Residue Changes in a Minibinder Against PhoU

The target is the phosphate-specific transport system accessory protein PhoU from Halanaerobiales.

Target sequence: MRKSFEHQLEDLNQDLLKLGSMVEERIHKAITALKNKNDELAQQVVENDDEIDDYQMEIEQECINLTALQQPVAKDLRRINMVSKMATDLERIADLAQNIAEIALELSASDYVKPLVDLPKMGEIAQEMIHDALDAFVNSNADKAKEVAQRDSKINDLDEQILRELLTYMVEDPKTVQQSNDLIFVSRYLERIGDHVTNICEDIVYIITAERVSY

Starting binder sequence: MDKEEYLELLEKFLERLKEIVESDFDIEDFEALINEEFEEIKENPGDFLSVAKALEPRFSHLNTKDREDAEYIRRILRSLIKILEKKIEEERQ

Co-folded model of the target and the binder:
């Protein structure tokens, strides 16, 4: 027996939440591996890339099937289209977390020029943003989605601070150049993760309000 | 090369880097600057030529026609310029 359209939309919402939870965990593992020099954890992130890709494609196929078979209109069409777009952004976030884990593997044998504090903090903010954005999605809370998008400025501020600090190390001590360069790119990957969450927040606001915003 | 000669060469390098950064950025102009135009700095590469060369391979993975990638490269190079300007000012005191 076929599920009702309303039940299928709820299943779609739950599938997106599950994808988001998988992506949050991947960021956490990548940053923990970097901070603690945990090769085994970093390797898990690198080796498990297919799981998120497969799930994102499954969600995309669900969106296509619902559109083709149910001919949704108005808010339901916006939701299905935006869920497909949000799933793409989540998969791109997972790719960026994998890039961080790859750098963690490259750096694990070396002592850091200083303890990593700001990079893990960026990672925590990104994870909280994903969690709270998807909570706003489920609860149709446009104000919450807007508030979450504004947190991206904190990631951008930390990225700017880290960039200046690491470039200063590179100029003053040539031995730090390779490690500092790698850490600059970890910071960029985290800044890109923040940008993707901001896009997700914009999509959530669009589902609810039919208005396009840029944060 | 004496210290004053080296600092004058660094200042010239930074002026060329500023010109490249503020124009329609072209990665080929940056690569020429660090690999060909200022070969004389090679004898003391640990200051900033070494930094610029370490950054170049990462830039080659970026698309400078993409606005976000170009602005990211410009942000890095502007920060590097400011750091080196301060270092040159300190050396001249």
């Amino acid at each position: 027996m076929r599920k009702s359209f309303e039940h299928q939309l709820e299943d779609l919402n739950q599938d997106l939440l599950k994808l988001g939870s998988m992506v949050e965990e991947r960021i956490h593992k990548a940053i923990t591996a970097l901070k603690n020099k945990n090769d085994e954890l970093a390797q898990q992130v690198v080796e498990n890339d297919d799981e998120i890709d497969d799930y994102q494609m499954e969600i995309e196929q669900e969106c296509i099937n619902l559109t083709a078979l149910q001919q949704p209109v108005a808010k339901d069409l916006r939701r299905i289209n935006m869920v497909s777009k949000m799933a793409t952004d989540l998969e791109r976030i997972a790719d960026l977390a994998q890039n961080i884990a790859e750098i963690a593997l490259e750096l694990s044998a070396s002592d850091y020029v200083k303890p990593l504090v700001d990079l893990p903090k960026m990672g925590e903010i990104a994870q909280e943003m994903i969690h709270d954005a998807l909570d706003a999605f489920v609860n149709s809370n446009a104000d919450k989605a807007k508030e979450v998008a504004q947190r991206d400025s904190k990631i951008n501020d930390l990225d700017e601070q880290i960039l200046r600090e690491l470039l200063t190390y590179m100029v003053e001590d040539p031995k730090t150049v390779q490690q500092s360069n790698d850490l600059i790119f970890v910071s960029r990957y985290l800044e890109r993760i923040g940008d993707h969450v901001t896009n997700i927040c914009e999509d959530i606001v669009y589902i609810i309000t039919a208005e396009r915003v840029s944060y | 090369m004496d210290k004053e000669e080296y600092l004058e060469l660094l200042e010239k390098f930074l002026e060329r880097l500023k010109e490249i950064v503020e124009s329609d950025f072209d990665i080929e102009d940056f690569e020429a600057l660090i690999n060909e135009e200022f070969e004389e700095i090679k004898e003391n590469p640990g200051d900033f030529l070494s930094v610029a060369k370490a950054l170049e391979p990462r830039f080659s993975h970026l698309n400078t026609k993409d606005r976000e990638d170009a602005e990211y490269i410009r942000r890095i190079l502007r920060s590097l310029i400011k750091i080196l300007e301060k270092k040159i000012e300190e050396e001249r005191q």

Every structure and binding effect described here is a computational prediction; none has been measured in a laboratory.

1. The first candidate carries L55F/Y72F, one mutation on binder helix 3 and one on helix 4. It shows a predicted gain over the starting design and becomes the current lead. In the starting design, binder Leu55 only grazes the target's Leu167, Met170 and Asn181, while binder Tyr72 packs against the target's Arg188. After the change, Phe55 packs firmly on those three residues and also reaches Ile184, and Phe72 covers Phe185 as well as Arg188. A likely reason is that the two phenylalanines offer more nonpolar surface to a largely greasy patch, though the pair was changed together and neither can claim the gain alone.

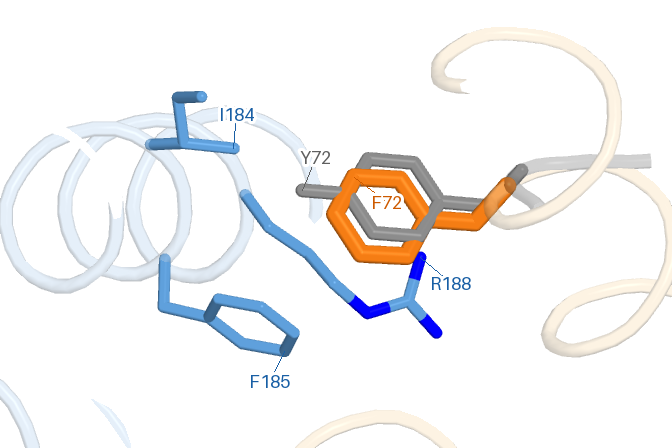
Close-up of Y72F, with the old side chain in gray, the new one in orange and the target's Ile184, Phe185 and Arg188 in blue. Each close-up shows one of several predicted models, with close polar atoms joined by dashes; the description keeps to bonds found in a majority of the models.

2. The next candidate applies R58H/K87F to the current lead, changing helix 3 and helix 4 of the binder. The result is a predicted loss, and the lead stays as it was. Binder Arg58 had formed salt bridges with the target's Glu106 and Asp182 while lying against Phe185. His58 keeps the Phe185 contact and gains a hydrogen bond to Asn181, but both salt bridges disappear. At position 87, the lysine had packed on the target's Val171, and the phenylalanine finds no lasting partner. Binder Phe72 picks up Ile184, while Ile83 lets go of Val171. Histidine is mostly uncharged at neutral pH, so weaker pairing with the two acids may contribute, but K87F could matter too.

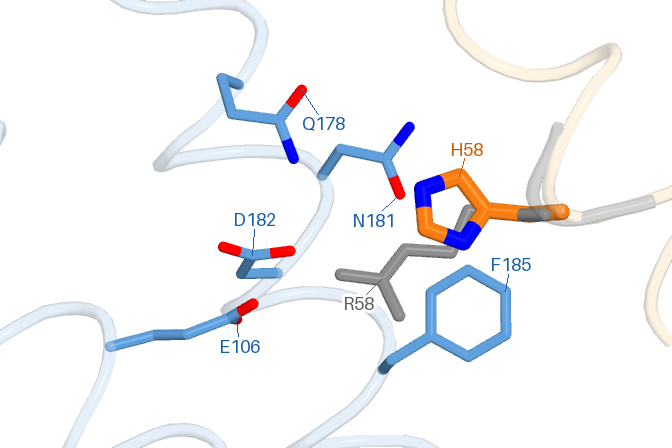
Close-up of R58H with the target's Glu106, Gln178, Asn181, Asp182 and Phe185.

3. Four mutations arrive together in D47S/A54G/F72H/L80V, the first two on helix 3 of the binder and the others on helix 4. The candidate suffers a large predicted loss and is set aside. In the current lead, Asp47 makes only marginal contact with the target's Val171, the backbone of Ala54 hydrogen-bonds to Asn181, Phe72 packs on Phe185 and Arg188, and Leu80 packs on Leu167. The altered binder has no reliably predicted placement on the target, so its new contacts cannot be read. Histidine is more polar than phenylalanine and may suit the contact with Phe185 less well, but the blame cannot be divided among four mutations.

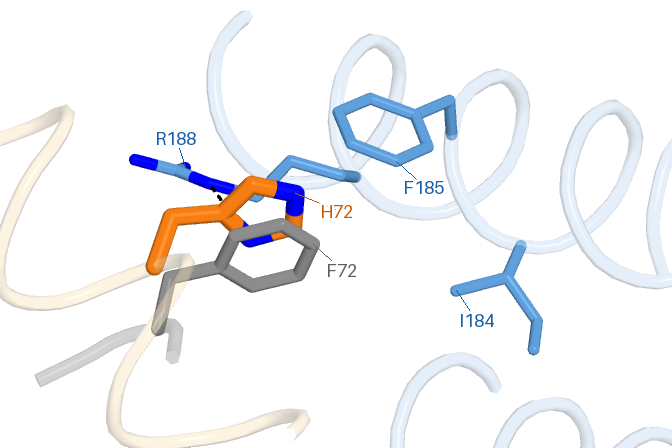
Close-up of F72H with the target's Ile184, Phe185 and Arg188.

4. Here a single mutation, I76V, is made on helix 4 of the binder. It brings a predicted gain, and the candidate becomes the current lead. Position 76 itself changes little: isoleucine and valine both pack on the target's Leu163. The differences appear nearby, where binder Glu68 now forms a salt bridge with the target's Arg192, while binder Arg75 comes close to Arg188, a neighbor of the same charge. The new pairing at Glu68 is one possible source of the gain, since opposite charges attract. The contacts of residue 76 alone do not explain it.

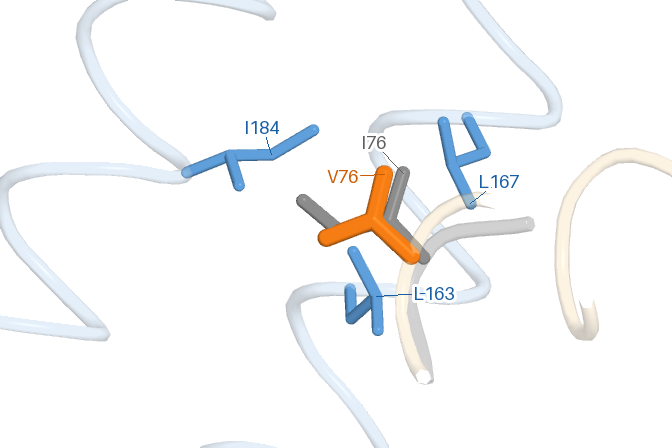
Close-up of I76V with the target's Leu163, Leu167 and Ile184.

5. This candidate combines D47V/R58L on helix 3 with F72I/K87R on helix 4. It shows a large predicted loss, so the current lead is retained. Before the change, Asp47 has no steady partner, Arg58 bridges to the target's Glu106 and Asp182 and packs on Phe185, Phe72 packs on Phe185 and Arg188, and Lys87 packs on Val171. Afterwards the binder's position on the target is not predicted with confidence, leaving no trustworthy contacts to compare. Leucine has no charge with which to answer the two acids near position 58, which may be part of the problem, but the other three mutations remain possible contributors.

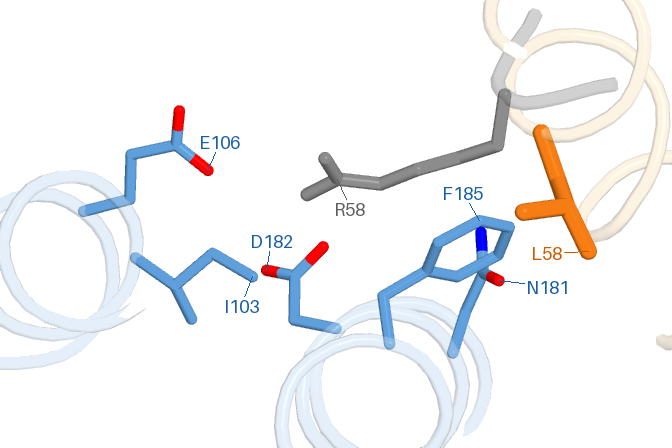
Close-up of R58L, with the variant laid onto the earlier design's pose, and the target's Ile103, Glu106, Asn181, Asp182 and Phe185.

6. The mutations F59M/L62A fall at the end of helix 3 and in the loop that follows it. Together they give a predicted loss, and the lead does not change. Binder Phe59 and Leu62 both pack on the target's Phe185. Met59 gives up that contact for a light touch on Gln178 and Asn181, whereas Ala62 still reaches Phe185. Elsewhere, Glu68 loses its salt bridge with Arg192, although two close approaches between like charges also vanish: Glu68 with Asp195, and Arg75 with Arg188. Phe72 gains Ile184 and Val76 gains Leu167. Losing an aromatic side chain beside Phe185 is a plausible cause, but the smaller residue at 62 may also play a part.

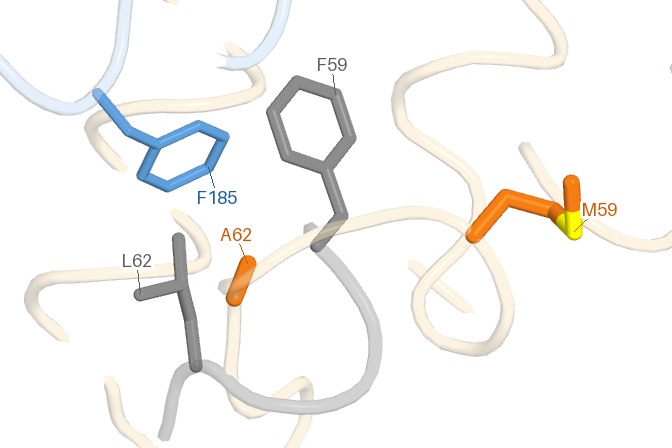
Close-up of F59M and L62A, with the old binder laid onto the new pose, and the target's Phe185.

7. D47G on helix 3 is joined by E68S/I83L/E90R on helix 4. This set yields a predicted gain, and the candidate becomes the current lead. Position 47 has no steady target contact before or after. Glu68 had paired with the target's Arg192 while sitting near the like-charged Asp195; Ser68 instead hydrogen-bonds to Arg188. Leu83 packs on Leu167 and Val171 just as Ile83 did, and Arg90 forms a new salt bridge with Glu172 where Glu90 had no partner. Arg75 adds packing on Leu163 and moves away from Arg188, while Val51 loses Val171 and Leu80 loses Leu167. A better match of charges at positions 68 and 90 may help, though the four effects are not separated.

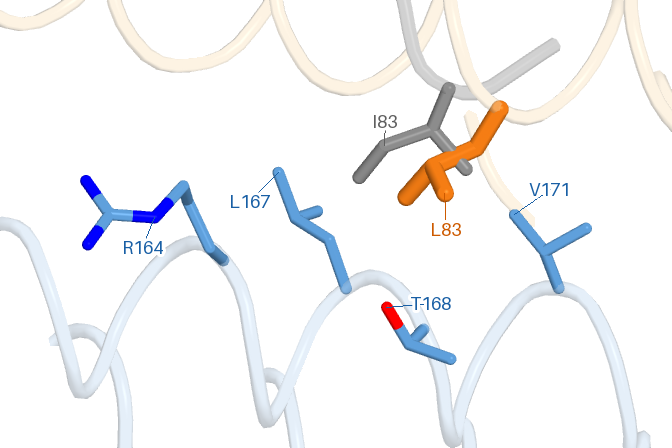
Close-up of I83L with the target's Arg164, Leu167, Thr168 and Val171.

8. The candidate S50T/F55Y/L83F/L84K alters two positions on each of the binder's helices 3 and 4. It takes a large predicted loss, leaving the lead in place. In that lead, Ser50 brushes the target's Val177, and Phe55 packs on Leu167, Met170, Asn181, Ile184 and Phe185. Leu83 covers Leu167 and Val171, and Leu84 also packs on Val171. With the mutations in place, no dependable arrangement of the complex is predicted, so the fate of each contact is unknown. Lysine at 84 would put a charge where a nonpolar side chain had met a valine, a possible handicap, but nothing here singles it out.

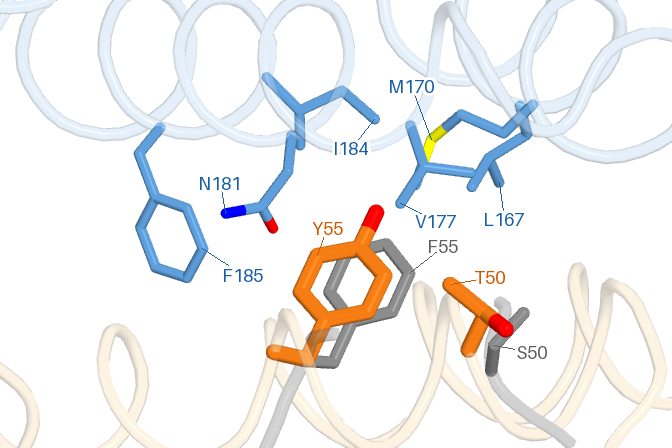
Close-up of F55Y and S50T with the target's Leu167, Met170, Val177, Asn181, Ile184 and Phe185.

9. Two arginines become tyrosines in R58Y/R90Y, on helix 3 and helix 4 of the binder. The outcome is a predicted loss, and the candidate is not carried forward. Arg58 pairs with the target's Asp182 and packs on Phe185; Tyr58 hydrogen-bonds to Gln178 and Asp182 and packs on Asn181 and Phe185. Arg90 has a salt bridge with Glu172, but Tyr90 has no steady contact. Val51 regains Val171 and Phe72 gains Ile184, while Arg75 again nears the like-charged Arg188. Phe59 drops Phe185, and both Leu83 and Leu84 drop Val171. Tyrosine can hydrogen-bond but carries no positive charge for the acids, which may explain part of the loss.

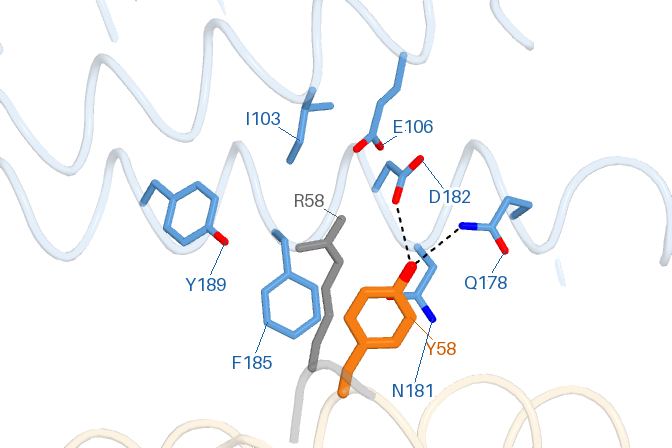
Close-up of R58Y with the target's Ile103, Glu106, Gln178, Asn181, Asp182, Phe185 and Tyr189.

10. The candidate A54E/F59Q/R75K/K87N changes helix 3 twice and helix 4 twice. A large predicted loss follows, and the lead stands. Ala54 had offered a backbone hydrogen bond to the target's Asn181; Glu54 packs on Met170 and Val177 instead. Phe59 had packed on Phe185, but Gln59 has no steady contact. Lys75 preserves what Arg75 did, a salt bridge with Asp159 and packing on Leu163. Lys87 had packed on Val171 and hydrogen-bonded to its backbone, and Asn87 does neither. Phe72 gains Ile184 and Leu83 gains Thr168, while Phe55 loses Asn181 and both Leu83 and Leu84 lose Val171. Placing a charged glutamate against nonpolar Met170 and Val177 is one plausible cost among several.

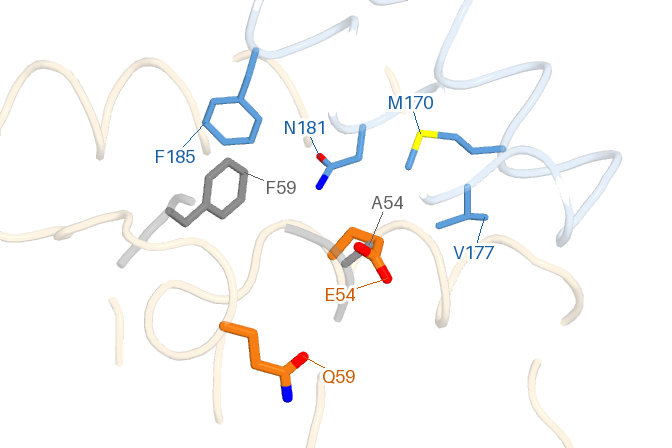
Close-up of A54E and F59Q with the target's Met170, Val177, Asn181 and Phe185.

11. With S50M/F55I on helix 3 and L80V/L83A on helix 4, the binder changes only among uncharged side chains. The candidate nevertheless shows a large predicted loss. Met50 touches the target's Val177 as lightly as Ser50 did. Phe55 had packed on Leu167, Met170, Asn181, Ile184 and Phe185, but Ile55 merely skims the first three. Val80 packs on Leu167, where Leu80 had made only faint contact with Leu167 and Val171. Ala83 keeps a slight touch on Val171 in place of Leu83's packing on Leu167 and Val171. Ala54 gains Val177, Ser79 gains Leu163, and Leu84 loses Val171. Smaller side chains at 55 and 83 probably cover less of the target, though their separate shares are unknown.

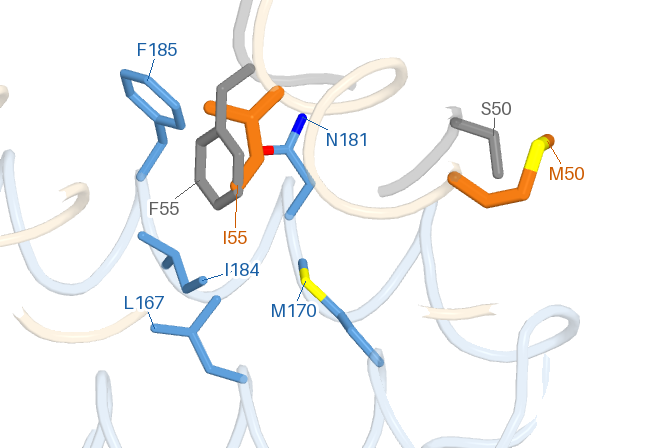
Close-up of F55I and S50M with the target's Leu167, Met170, Asn181, Ile184 and Phe185.

12. R58I on helix 3 is combined with D69E/F72W/L83N on helix 4. The current lead survives again, as this candidate has a large predicted loss. Ile58 packs on the target's Asn181 and Phe185 but lacks Arg58's salt bridge with Asp182. Glu69 barely meets Arg188, to which Asp69 had been salt-bridged. Trp72 packs on Ile184 and Arg188, giving up the Phe185 contact of Phe72. Asn83 retains Leu167 and hydrogen-bonds to Thr168, but loses Val171. Phe55 also releases Asn181 and Phe185, Phe59 releases Phe185, and Arg75 nears Arg188. The loss of two charge pairs, at 58 and 69, fits the outcome, without showing which mutation matters most.

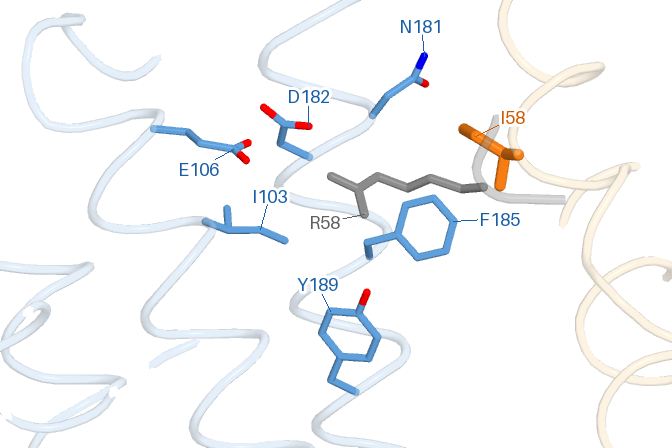
Close-up of R58I with the target's Ile103, Glu106, Asn181, Asp182, Phe185 and Tyr189.

13. V51T on helix 3 and K82E on helix 4 make up this candidate. It gives a predicted gain and becomes the current lead. Val51 had packed on the target's Met170; Thr51 packs on both Met170 and Val171, and its side chain hydrogen-bonds to the backbone of each. Position 82 has no steady target contact with either residue. Some contacts are given up: Phe55 with Asn181, Leu84 with Val171, and the salt bridge between Arg90 and Glu172. Threonine's hydroxyl group allows hydrogen bonds that valine's side chain cannot make, which may account for the gain, although an indirect effect of K82E is not excluded.

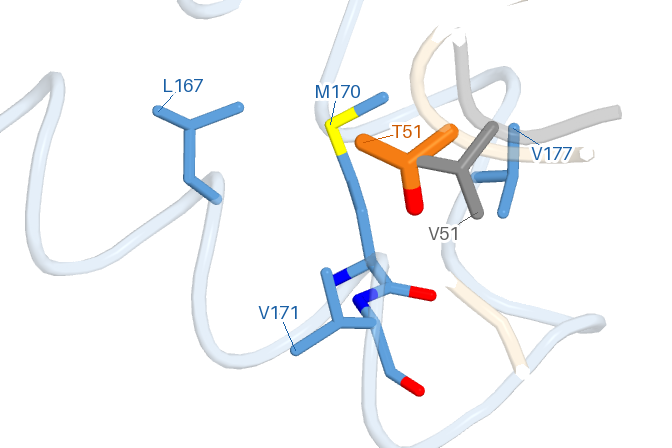
Close-up of V51T with the target's Leu167, Met170, Val171 and Val177.

14. Both mutations in F48Q/R58A lie on binder helix 3. They produce a large predicted loss, and the lead is kept. Phe48 had packed on the target's Val171, whereas Gln48 has no steady contact. Ala58 still packs on Phe185 but no longer has Arg58's salt bridge with Asp182. Thr51 loses its hydrogen bond to the backbone of Val171, Ala54 loses Asn181, and Phe55 exchanges Phe185 for Asn181. Leu62 gains Phe185 and Leu84 gains Val171. The candidate lacks both a nonpolar contact and a charge pair, a reasonable explanation that still leaves the two mutations entangled.

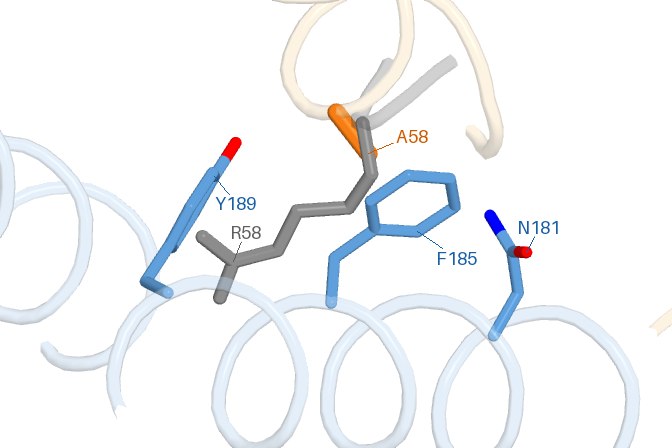
Close-up of R58A, with the old binder laid onto the new pose, and the target's Asn181, Phe185 and Tyr189.

15. F55L on helix 3 is paired with R75N on helix 4. This candidate has a predicted loss and does not replace the lead. Phe55 had packed on the target's Leu167, Met170, Ile184 and Phe185, while Leu55 only grazes Asn181. Arg75 had joined a salt bridge with Asp159 to packing on Leu163; Asn75 keeps just a faint touch on Leu163. Thr51 loses both backbone hydrogen bonds and its packing on Val171, and Val76 gains Leu167. Asparagine has no charge to pair with Asp159, and this may add to the cost of the smaller side chain at 55.

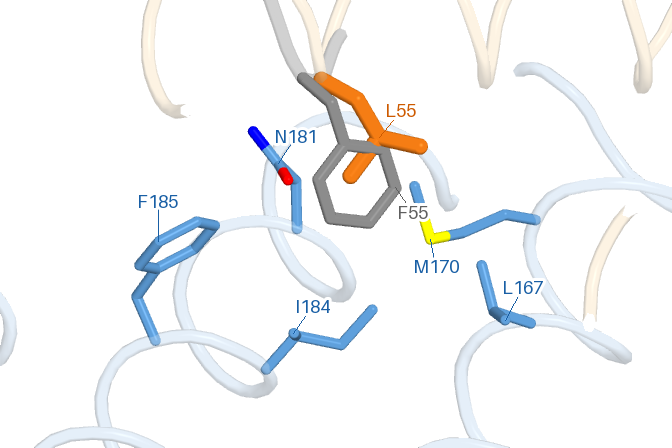
Close-up of F55L with the target's Leu167, Met170, Asn181, Ile184 and Phe185.

16. R58H returns, now with V76A on helix 4 and in the background of the current lead. The prediction is a large loss. His58 hydrogen-bonds to the target's Asn181 and packs on Asn181 and Phe185, but the salt bridge of Arg58 with Asp182 is gone. Ala76 still packs on Leu163, as Val76 did. Lys87 gains Val171 and Arg90 recovers its bridge to Glu172, while Thr51 loses the hydrogen bond to the Val171 backbone, Ala54 loses Asn181 and Phe55 loses Ile184. The missing charge pair at 58 is a likely contributor, with an uncertain share left to the smaller residue at 76.

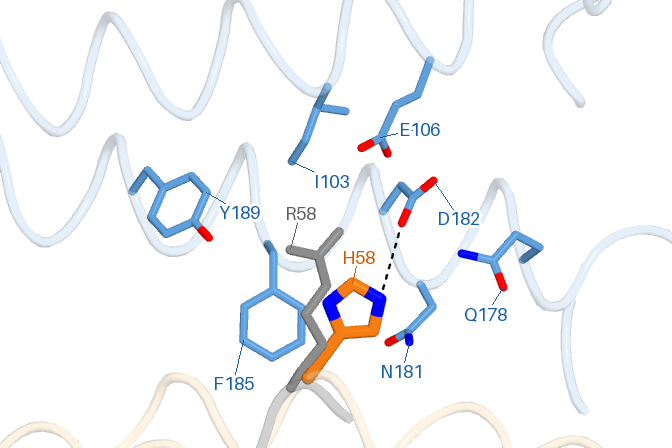
Close-up of R58H with the target's Ile103, Glu106, Gln178, Asn181, Asp182, Phe185 and Tyr189.

17. The mutations R58K/S79E affect helix 3 and helix 4 of the binder. Predicted binding is essentially unchanged, and the lead remains as it was. Lys58 reproduces both roles of Arg58, the salt bridge with the target's Asp182 and the packing on Phe185. Ser79 had barely met Leu163, Arg164 and Leu167; Glu79 packs on all three and forms a salt bridge with Arg164. Keeping a positive charge at 58 plausibly preserves that part of the interface, but why the added contacts at 79 bring no predicted gain is not clear from the contacts.

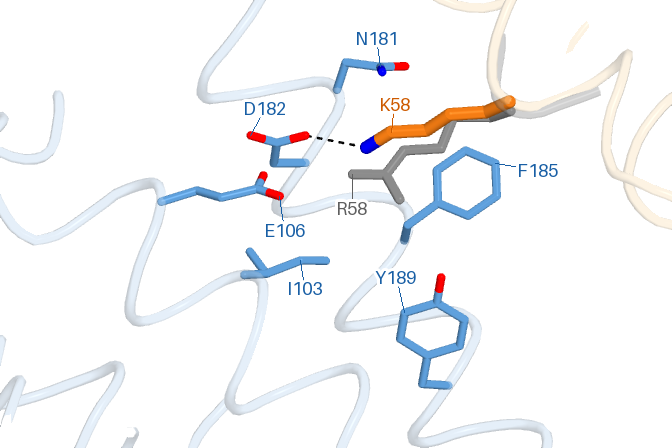
Close-up of R58K with the target's Ile103, Glu106, Asn181, Asp182, Phe185 and Tyr189.

The overall best design is the candidate from trial 13. It carries L55F, Y72F, I76V, D47G, E68S, I83L, E90R, V51T and K82E, and its predicted gain over the starting design is large.

Final binder sequence: MDKEEYLELLEKFLERLKEIVESDFDIEDFEALINEEFEEIKENPGGFLSTAKAFEPRFSHLNTKDRSDAEFIRRVLRSLIELLEKKIERERQ

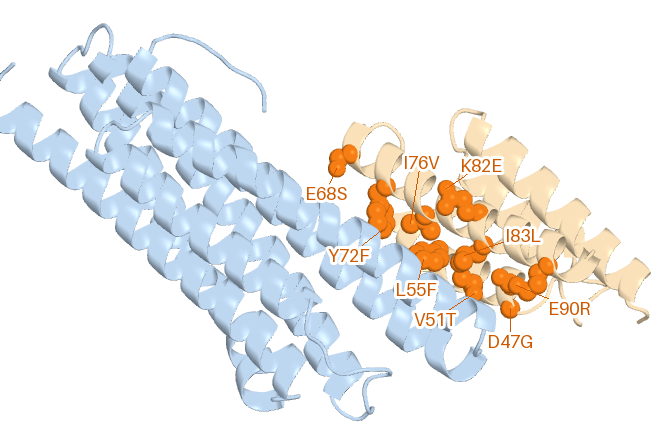
The whole final complex, with the target in pale blue, the binder in pale orange and the side chains that differ from the start shown as orange spheres.

What this target wants from a binder, according to the predictions, is a nonpolar core framed by well-matched charges. On helix 3, they favor phenylalanine at 55, set among the target's Leu167, Met170, Ile184 and Phe185; candidates with leucine, isoleucine or tyrosine there all fare worse, though always alongside other mutations. Phenylalanine is also favored at 48 and 59, and at 72 on helix 4, where histidine, isoleucine and tryptophan appear only in losing sets. Position 83 suits leucine or isoleucine, and 76 suits valine, the one preference supported by a mutation tested alone.

Charge matters around this core. Position 58 favors a positive side chain that can also lie on Phe185: lysine holds level with arginine, while every candidate with an uncharged or mostly uncharged residue there loses. Arginine at 75 faces Asp159, and lysine keeps the same contacts, although its own effect is unresolved. Aspartate at 69 pairs with Arg188, and serine at 68 can hydrogen-bond to that same arginine. Threonine at 51 is favored for reaching the backbone of Met170 and Val171, and a small alanine at 54 for sitting close to Asn181.

The predictions advise against removing the positive charge at 58, shrinking the aromatic residue at 55, or placing polar side chains at nonpolar contacts such as 48 and 59. They also show that extra contacts need not improve predicted binding, as glutamate at 79 illustrates. Because most mutations were made in groups, these preferences are best treated as hypotheses to test one position at a time.